# Nanobody mutations at a helical surface of an ABM domain-containing protein

The starting design was a 121-residue nanobody (VHH) modelled against a largely helical patch of an ABM domain-containing protein from Gammaproteobacteria. All structures, and all gains, losses and ties described here, were computed rather than measured.

Target sequence: MDFIVVVTFETTPDNHGEARQVLDEYIGSFLSIQPGFIDSRLNEREDRGGYLHFARWRNEADFRAFAEKAKNHPLLPKIRQFDASATFYQAVRHYTGPAVD

Starting nanobody: QVQLVESGGGLVQAGGSLRLSCAASGRLPNVLIMGWFRQAPGKEREFVAVVVISLKMTDYAHSVKGRFTISRDNAKNTVYLQMNSLKPEDTAVYYCAVNRLDDDGDYYHYWGQGTQVTVSS

Predicted structure:
């Protein structure tokens, strides 16, 4: 079953747009090509006070290897300015709805 | 619409070299990466090498570091993979890959058709 990583980010009106740009670059150019990364969704909070990133990984070991590599990523100091807070889960059940399309 | 065309694959003896090319056609705004993945028979597609455009960085899979070099021709939307000291384990179909964001913020993966690299022992 998938290993789940949820990261929340806090933003202000002054940095909300910059945070989106930084997160899009980091996720799209670095995270998305890591061994074991399955997919993710980047969600904008309705009040525009932050973001939530929901990521699926093949296993915890692949995520931990990524995390070690990420320590030296040039965008990491910038990402930390958005009060990133990570929570980890093991997937226990997957529900699907009726097909769309 | 974006199309990726790989070339440069072929048969080579172990220890030899090949240079792969990937040309992207069409408009490519907001490209994040250009790079290479490969898939050997019976295995999952795996990362080989990437150029991160906005950060001017390269990265490599551990198994190819020191032997393979990725480079980009900014003027022609072309990425190259120089493969030296080839091993039979490098035998695979090599796919060019591009990731980009569109103007609406949607995220896209593009794949080429693949080019076969066969390394004989």
């Amino acid at each position: 079953m998938d290993f789940i990583v949820v990261v929340t980010f806090e933003t202000t009106p002054d940095n909300h747009g910059e945070a989106r740009q930084v997160l899009d670059e980091y996720i799209g150019s670095f995270l998305s090509i890591q061994p074991g990364f399955i997919d993710s969704r980047l969600n904008e909070r309705e009040d525009r006070g932050g973001y939530l990133h929901f990521a699926r990984w093949r296993n915890e070991a692949d995520f931990r290897a990524f995390a070690e590599k990420a320590k030296n990523h040039p965008l990491l100091p910038k990402i930390r300015q958005f009060d990133a807070s990570a929570t980890f889960y093991q997937a226990v059940r997957h529900y699907t709805g009726p097909a769309v399309d | 619409q974006v199309q990726l065309v790989e070339s440069g694959g072929g048969l080579v003896q172990a220890g030899g070299s090949l240079r792969l090319s990937c040309a992207a056609s069409g408009r490519l705004p907001n490209v994040l990466i250009m790079g290479w993945f490969r898939q050997a028979p019976g295995k999952e597609r795996e990362f080989v090498a990437v150029v991160v455009i906005s950060l001017k960085m390269t990265d490599y899979a551990h198994s190819v570091k020191g032997r393979f070099t990725i480079s980009r021709d900014n003027a022609k939307n072309t990425v190259y993979l120089q493969m030296n000291s080839l091993k039979p384990e490098d035998t695979a179909v090599y796919y060019c890959a591009v990731n980009r964001l569109d103007d609406d913020g949607d995220y896209y993966h593009y794949w080429g058709q693949g080019t076969q690299v066969t390394v004989s022992s």

Residues are numbered sequentially along each chain, without an antibody numbering scheme.

The nanobody sat mainly on the target's helical stretch from Asp24 to Ile33. In CDR1, Leu32 packed against target Gly28 and Ser29, and Ile33 against Ser29. The target's own Ile33 met framework residues Phe37 and Phe47 and Val50 of CDR2. Elsewhere in CDR2, Val52, Leu55 and Met57 rested on target Ser29, Leu75 and Pro74, respectively, while Ser54 hydrogen-bonded to target Glu25.

In CDR3, Asn99 and Tyr107 hydrogen-bonded to the backbone of target Gly28, Tyr107 also bonded to target Ser32, and Leu101 lay against target Asp24. Salt bridges joined nanobody Glu44 to target Arg58 and nanobody Asp59 to target Lys69.

Each round mutated the parent, meaning the best design up to that point, and was compared with it. All mutations refer to the nanobody.

## Round 1: V52R/L101Y

Val52 in CDR2 had packed against target Ser29, and Leu101 in CDR3 against target Asp24. With both replaced, the variant came out behind in the prediction and was set aside. It had no reliable pose from which to read new contacts. A long, charged arginine may have fitted poorly in the space valine filled against the helix, although the tyrosine could also have been responsible.

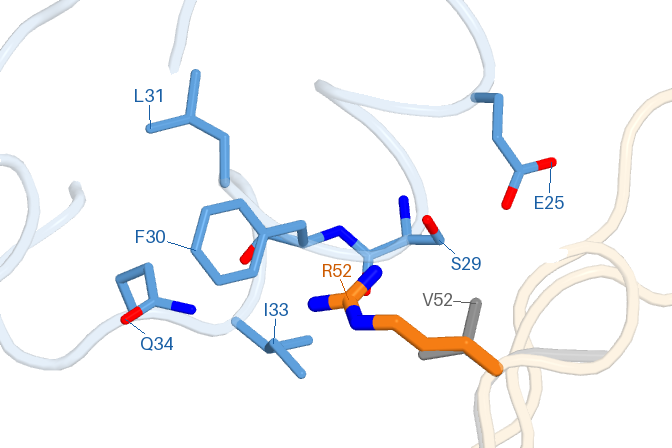
V52R laid onto the parent's pose near target Glu25, Ser29 and Ile33, with the old side chain gray, the new one orange and target residues blue. The close-ups each come from a single predicted structure, whose polar contacts are dashed; the description keeps to bonds found in a majority of the models.

## Round 2: I33L/L55R

The CDR1 residue Ile33 had rested on target Ser29, and Leu55 in CDR2 on target Leu75. Computed binding went down, leaving the starting design as parent. The variant's placement was uncertain. Arginine put a charge where two leucines had met, a plausible cost, while leucine at position 33 kept the hydrophobicity but changed the branching.

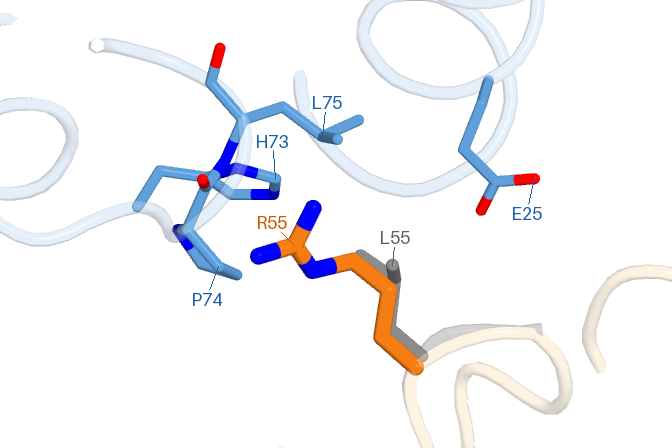
L55R laid onto the parent's pose beside target Glu25, His73, Pro74 and Leu75.

## Round 3: I33S/Y107N

This round changed nanobody Ile33, which lay against target Ser29, and Tyr107, which packed on target Gly28 and hydrogen-bonded to its backbone and to target Ser32. The pair was expected to reduce affinity sharply and was dropped. No dependable binding mode emerged. Glycine leaves a helix surface exposed for a large side chain to cover, and two smaller, polar residues probably covered this stretch less well.

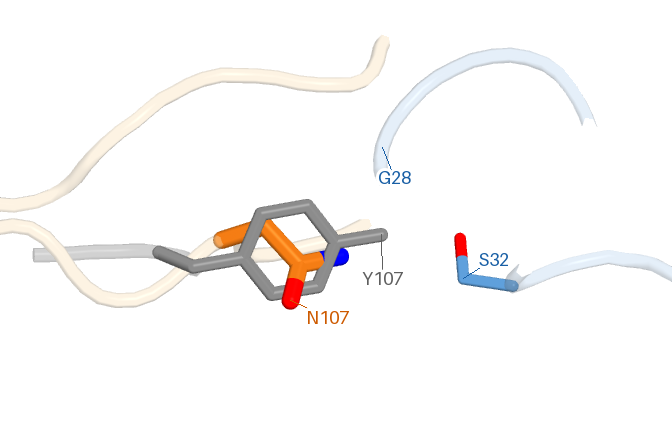
Y107N with target Gly28 and Ser32.

## Round 4: V52N/L55F

Both mutations fell in CDR2, where Val52 had touched target Ser29 and Leu55 had touched target Leu75. The variant came out far behind in the prediction. Its position on the target was unresolved. Asparagine brought polarity to a packing site and phenylalanine brought a rigid ring, and either may have disturbed the fit.

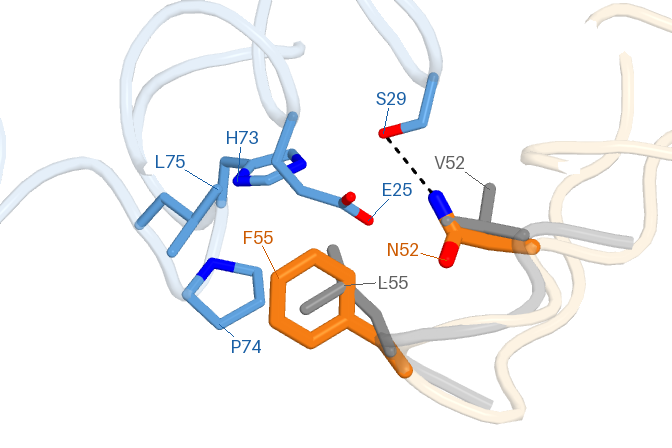
V52N and L55F with target Glu25, Ser29, Pro74 and Leu75.

## Round 5: P29F

Pro29 in the nanobody's CDR1 had made no lasting contact with the target. Replacing it with phenylalanine was expected to enhance affinity, and this variant became the parent. Phe29 made no persistent contact either, so direct interactions did not explain the gain. An indirect effect on the shape of CDR1 was possible.

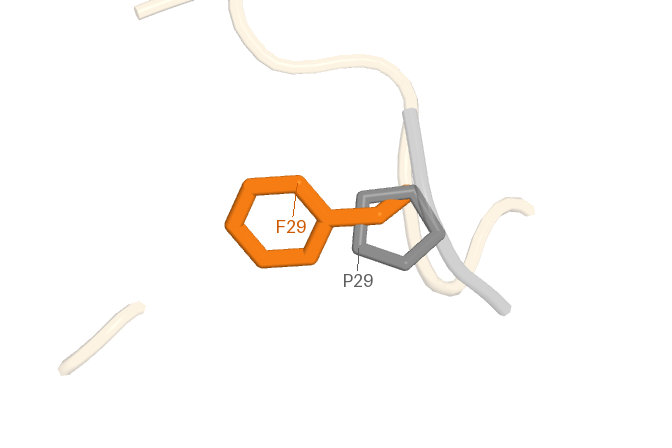
P29F, with no target residue close enough to be drawn.

## Round 6: L55S/M57F

In the new parent, Leu55 packed against target Glu25 as well as Leu75, and Met57 against target Pro74. Computed binding went down steeply when both were changed, and the parent was retained. The complex could not be modelled with confidence. Serine probably gave up much of leucine's nonpolar contact, and phenylalanine may have adapted to the proline less readily than flexible methionine.

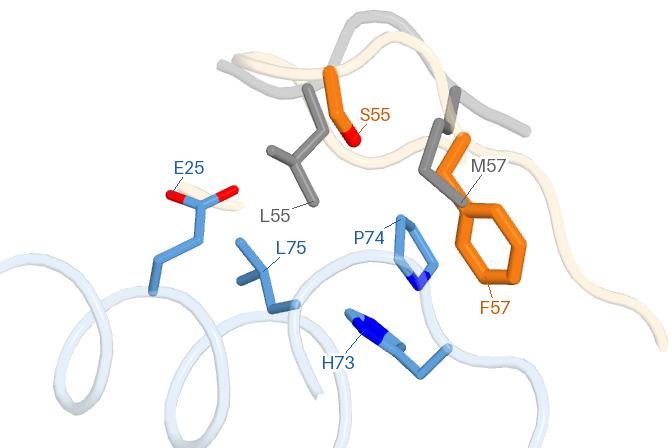
L55S and M57F with target Glu25, His73, Pro74 and Leu75.

## Round 7: S54D/N99A

Ser54 in CDR2 had hydrogen-bonded to target Glu25, while Asn99 in CDR3 only grazed target Gly28 and Ser32 in this parent. The double mutant came out well behind in the prediction. No trustworthy pose was obtained. Aspartate beside a glutamate would be expected to repel it, and alanine removed a polar group next to the helix, so there were two plausible causes.

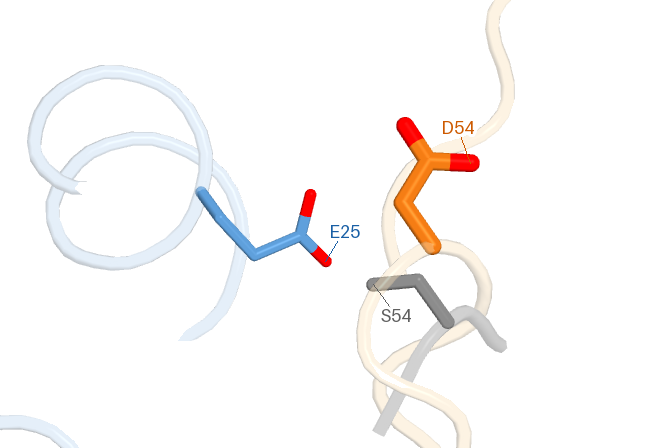
S54D beside target Glu25.

## Round 8: L55Y/N99T

Leu55, which lay against target Glu25 and Leu75, was mutated together with Asn99, which brushed target Gly28 and Ser32. A large reduction in affinity was expected, and neither mutation was kept. The variant lacked a well-defined pose. Tyrosine may have been too bulky for the leucine's place, but its effect could not be separated from that of the threonine.

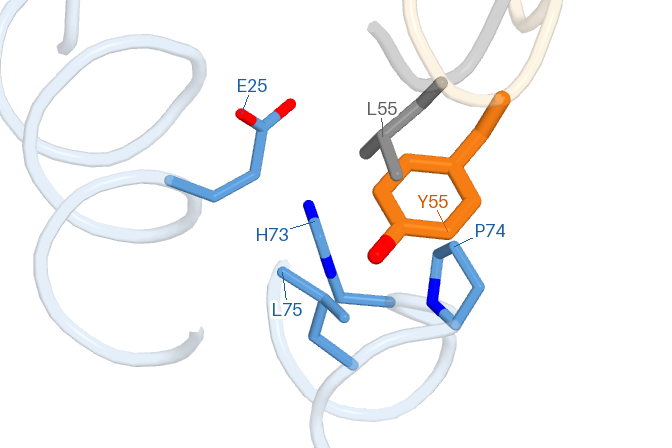
L55Y with target Glu25, His73, Pro74 and Leu75.

## Round 9: I33Y/D59R

Nanobody Ile33 had packed on target Ser29, and Asp59 in CDR2 had formed a salt bridge with target Lys69. Here computed binding went down markedly, and the parent stood. The docking was too uncertain to assign contacts. The charge reversal would have set arginine against lysine, and tyrosine may have crowded the helix.

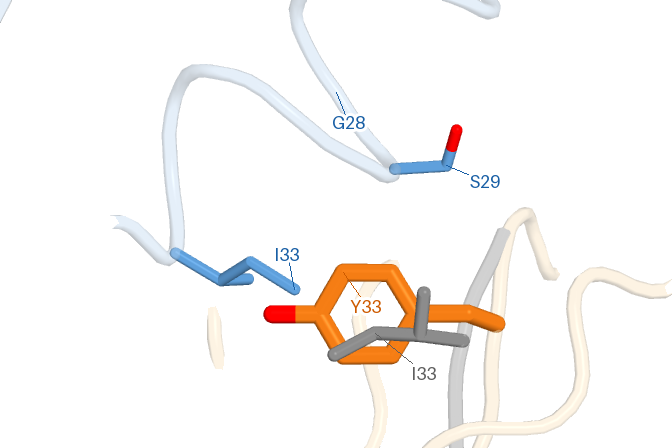
I33Y with target Gly28, Ser29 and Ile33.

## Round 10: L55W/N99D

Tryptophan replaced Leu55 at its contact with target Glu25 and Leu75, and aspartate replaced Asn99 at its light contact with target Gly28 and Ser32. The prediction put this variant far behind the parent. It gave no reliable complex. The indole may have been too large, and aspartate, though shaped like asparagine, cannot normally donate a side-chain hydrogen bond to a backbone carbonyl.

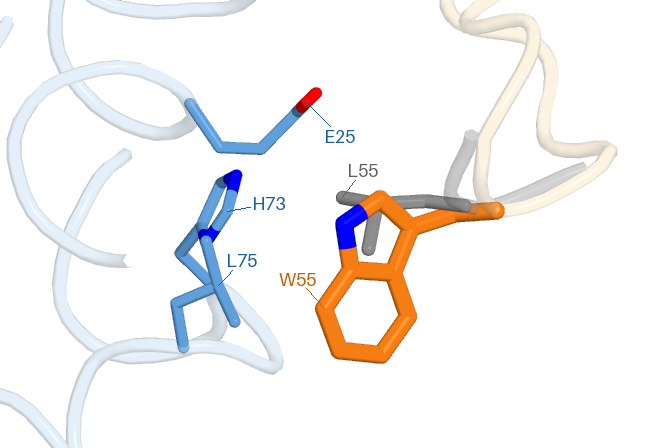
L55W laid onto the parent's pose near target Glu25, His73 and Leu75.

## Round 11: L32R/L55G

Two leucines were changed: Leu32 in CDR1, which covered target Gly28, and Leu55, which met target Glu25 and Leu75. The combination was expected to reduce affinity greatly and was discarded. Its binding mode was undetermined. Losing two nonpolar contacts was a likely cause, with arginine adding charge at one site and glycine leaving a gap at the other.

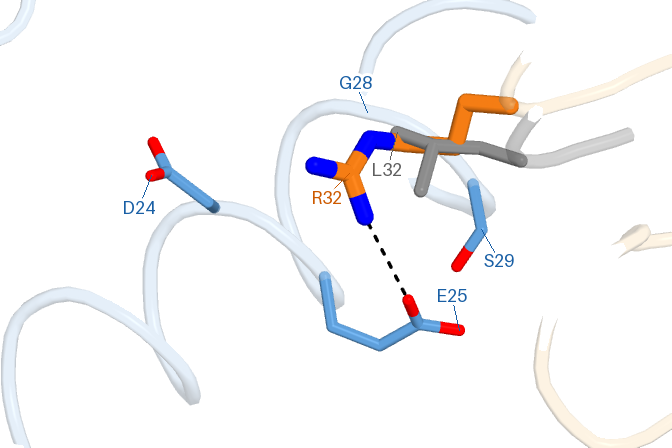
L32R with target Asp24, Glu25, Gly28 and Ser29.

## Round 12: N99T

Asn99, in marginal contact with target Gly28 and Ser32, was mutated alone. Computed binding went down by a wide margin, and asparagine was retained. Thr99 had no consistent contact with the target. The shorter, branched side chain may have been unable to reach the Gly28 backbone, as asparagine had in the starting design, or may have altered CDR3. This mutation could by itself have accounted for the loss in round 8.

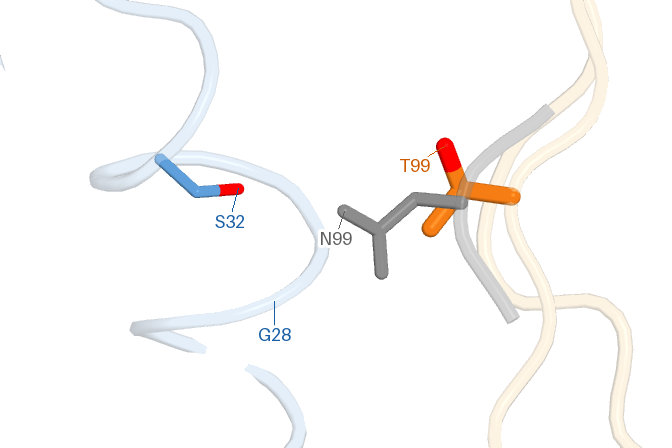
N99T with target Gly28 and Ser32.

## Round 13: L32A/N99R

Nanobody Leu32 had packed on target Gly28, and Asn99 had lightly touched Gly28 and Ser32 on the same helix. The variant came out far behind in the prediction and was not carried forward. No convincing pose was found. Alanine probably left the glycine less covered, while arginine may have been too long for a position that seemed to suit a compact amide.

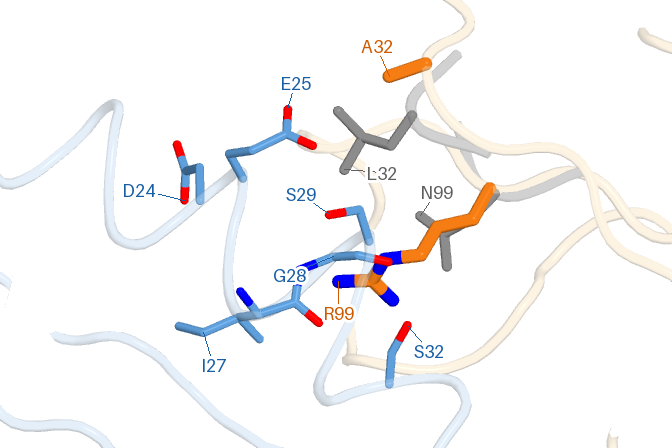
L32A and N99R laid onto the parent's pose near target Asp24, Gly28, Ser29 and Ser32.

## Round 14: L55R/N99D

This pair placed a positive charge at Leu55, next to target Glu25 and Leu75, and a negative one at Asn99, near target Gly28 and Ser32. Affinity was expected to be much reduced, so the parent was unchanged. The interface could not be defined reliably. Any attraction between arginine and Glu25 apparently failed to offset the loss of the leucine, the asparagine or both.

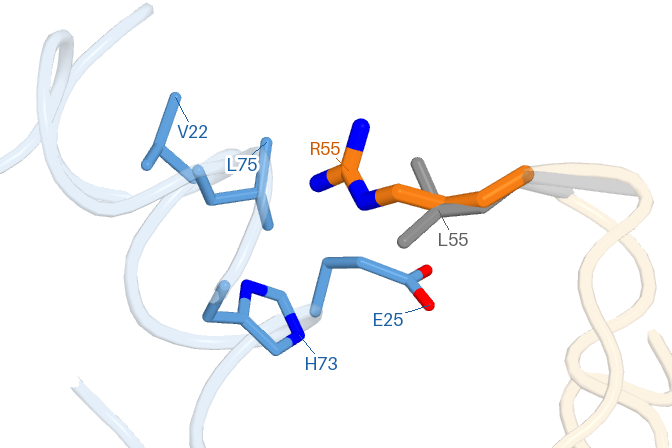
L55R laid onto the parent's pose near target Val22, Glu25, His73 and Leu75.

## Round 15: L55D

Leu55 was changed alone, at its contact with target Glu25 and Leu75. Computed binding went down, and leucine stayed. Asp55 held no stable contact with the target. A short carboxylate offers little to a leucine and would tend to repel a glutamate. Together with the earlier variants at this position, the result suggested a preference for a medium-sized aliphatic side chain.

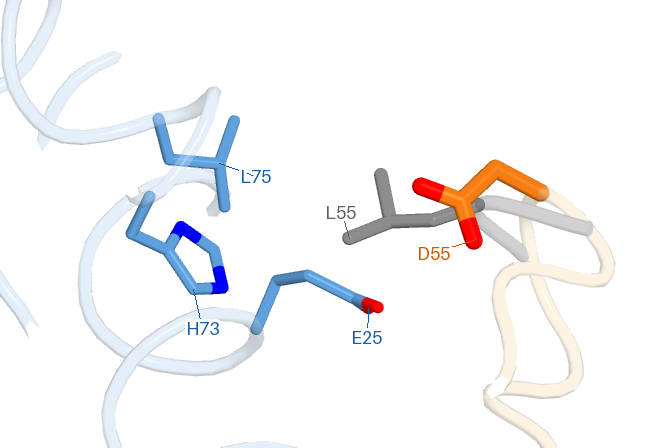
L55D with target Glu25, His73 and Leu75.

## Round 16: Y108R/H109F

In CDR3, Tyr108 had made no sustained target contact, while His109 had packed against target Ser32. The double mutant came out ahead in the prediction and became the parent. Arg108 also lacked a steady contact, but Phe109 packed against target Ile33, and Asn99 regained its hydrogen bond to the target's Gly28 backbone. A nonpolar ring plausibly suited the isoleucine better than histidine did, although neither mutation was tested alone.

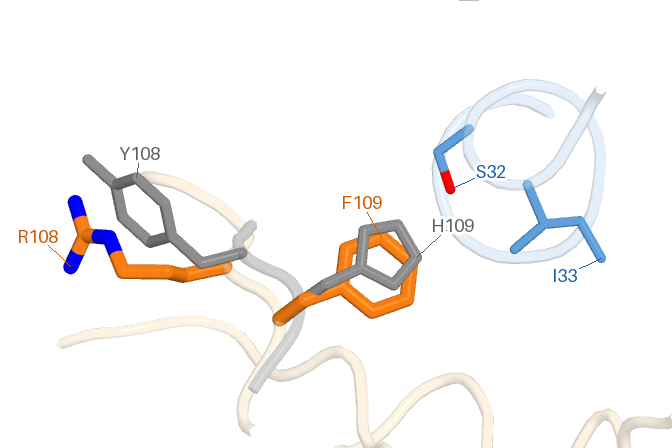
Y108R and H109F with target Ser32 and Ile33.

## Round 17: S54T/F109S

Ser54 had hydrogen-bonded to target Glu25, and the newly introduced Phe109 had rested on target Ile33. Changing both was expected to reduce affinity substantially, and the round 16 design remained the parent.

Thr54 preserved the hydrogen bond, whereas Ser109 made no lasting contact. Other CDR3 contacts shifted as well. Asn99 lost its bond to the target's Gly28 backbone, Tyr107 left target Asp24 to pack on and hydrogen-bond to Gly28, and Leu101 settled against Asp24. Removal of the phenyl ring was the likelier cause of the loss, though a cost from threonine was not excluded.

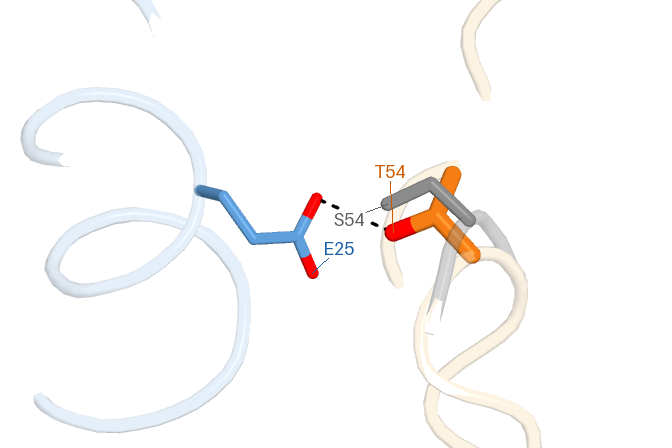
S54T beside target Glu25.

## Round 18: S54R/D106N

Ser54 was mutated at its hydrogen bond with target Glu25, along with Asp106, a CDR3 residue without a regular target contact. Computed binding went up, and both mutations were carried forward. Arg54 only skimmed Glu25 and Asn106 formed no steady contact, so the contacts did not explain the gain. Both mutations made the nanobody more positive, which may have suited the target's acidic Asp24 and Glu25.

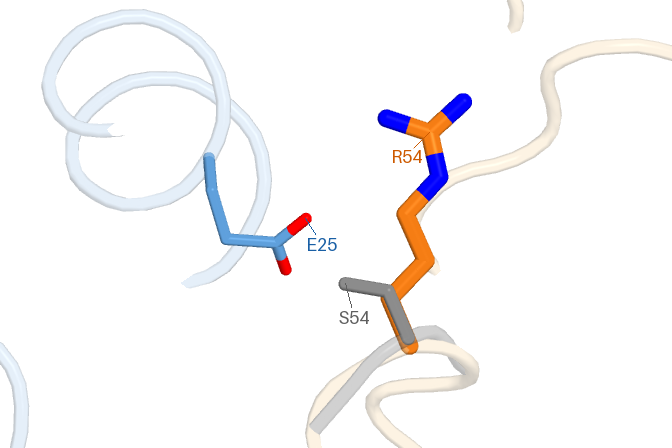
S54R beside target Glu25.

## Round 19: F29P/N30G

Neither Phe29 nor Asn30 in CDR1 had held a contact with the target. With proline restored and glycine placed beside it, computed binding was essentially unchanged, and the parent was kept. The new residues made no persistent contacts either. Phe29 therefore appeared dispensable in this setting, perhaps because the flexible glycine compensated for proline's rigidity.

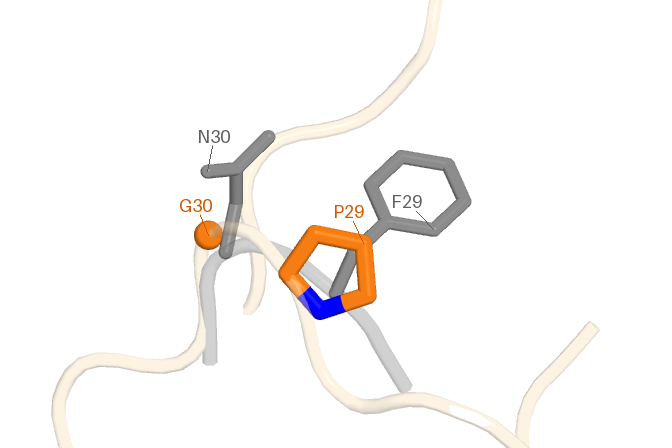
F29P and N30G, with no target residue close enough to be drawn.

## The best design and what the target favored

The best design was that of round 18, carrying P29F/S54R/D106N/Y108R/H109F. It came out far ahead of the starting design in the prediction, and its interface was modelled with confidence.

Final nanobody: QVQLVESGGGLVQAGGSLRLSCAASGRLFNVLIMGWFRQAPGKEREFVAVVVIRLKMTDYAHSVKGRFTISRDNAKNTVYLQMNSLKPEDTAVYYCAVNRLDDDGNYRFYWGQGTQVTVSS

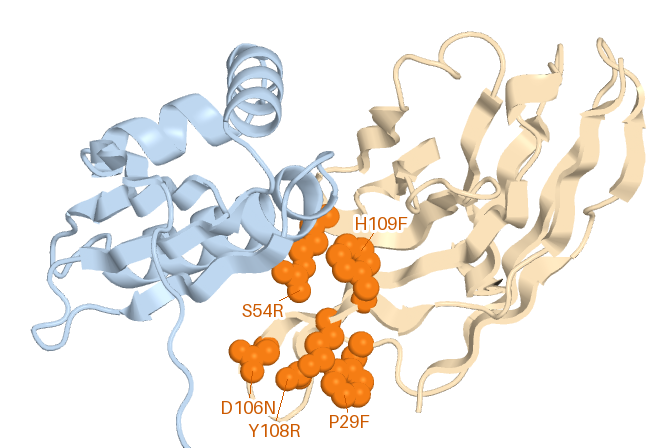
The whole final complex, with the target pale blue, the nanobody pale orange and side chains that differ from the start as orange spheres.

The predictions favored nonpolar cover along the target helix. Nanobody Leu32 lay on target Gly28, nanobody Ile33 and Val52 on target Ser29, and Tyr107 on target Asp24. Target Ile33 was met by Phe37, Phe47, Val50 and Phe109, the last also touching target Ser32. Alongside, Leu55 packed on target Glu25 and Leu75, and Met57 on target Pro74. The main polar links were Asn99 to the target's Gly28 backbone and Glu44 to target Arg58. The initial salt bridge to target Lys69 was absent from the final interface.

Single mutations most directly supported asparagine at nanobody position 99 and leucine at 55, and every variant that replaced either fell behind in the prediction. Paired mutations, which left individual roles less certain, favored aliphatic residues at 32, 33 and 52, aromatic rings at 107 and 109, and added positive charge through 54, 106 and 108. The predictions argued against acidic residues next to target Glu25, against charged or much bulkier groups at the aliphatic packing positions, and against shrinking the side chains that covered the helix.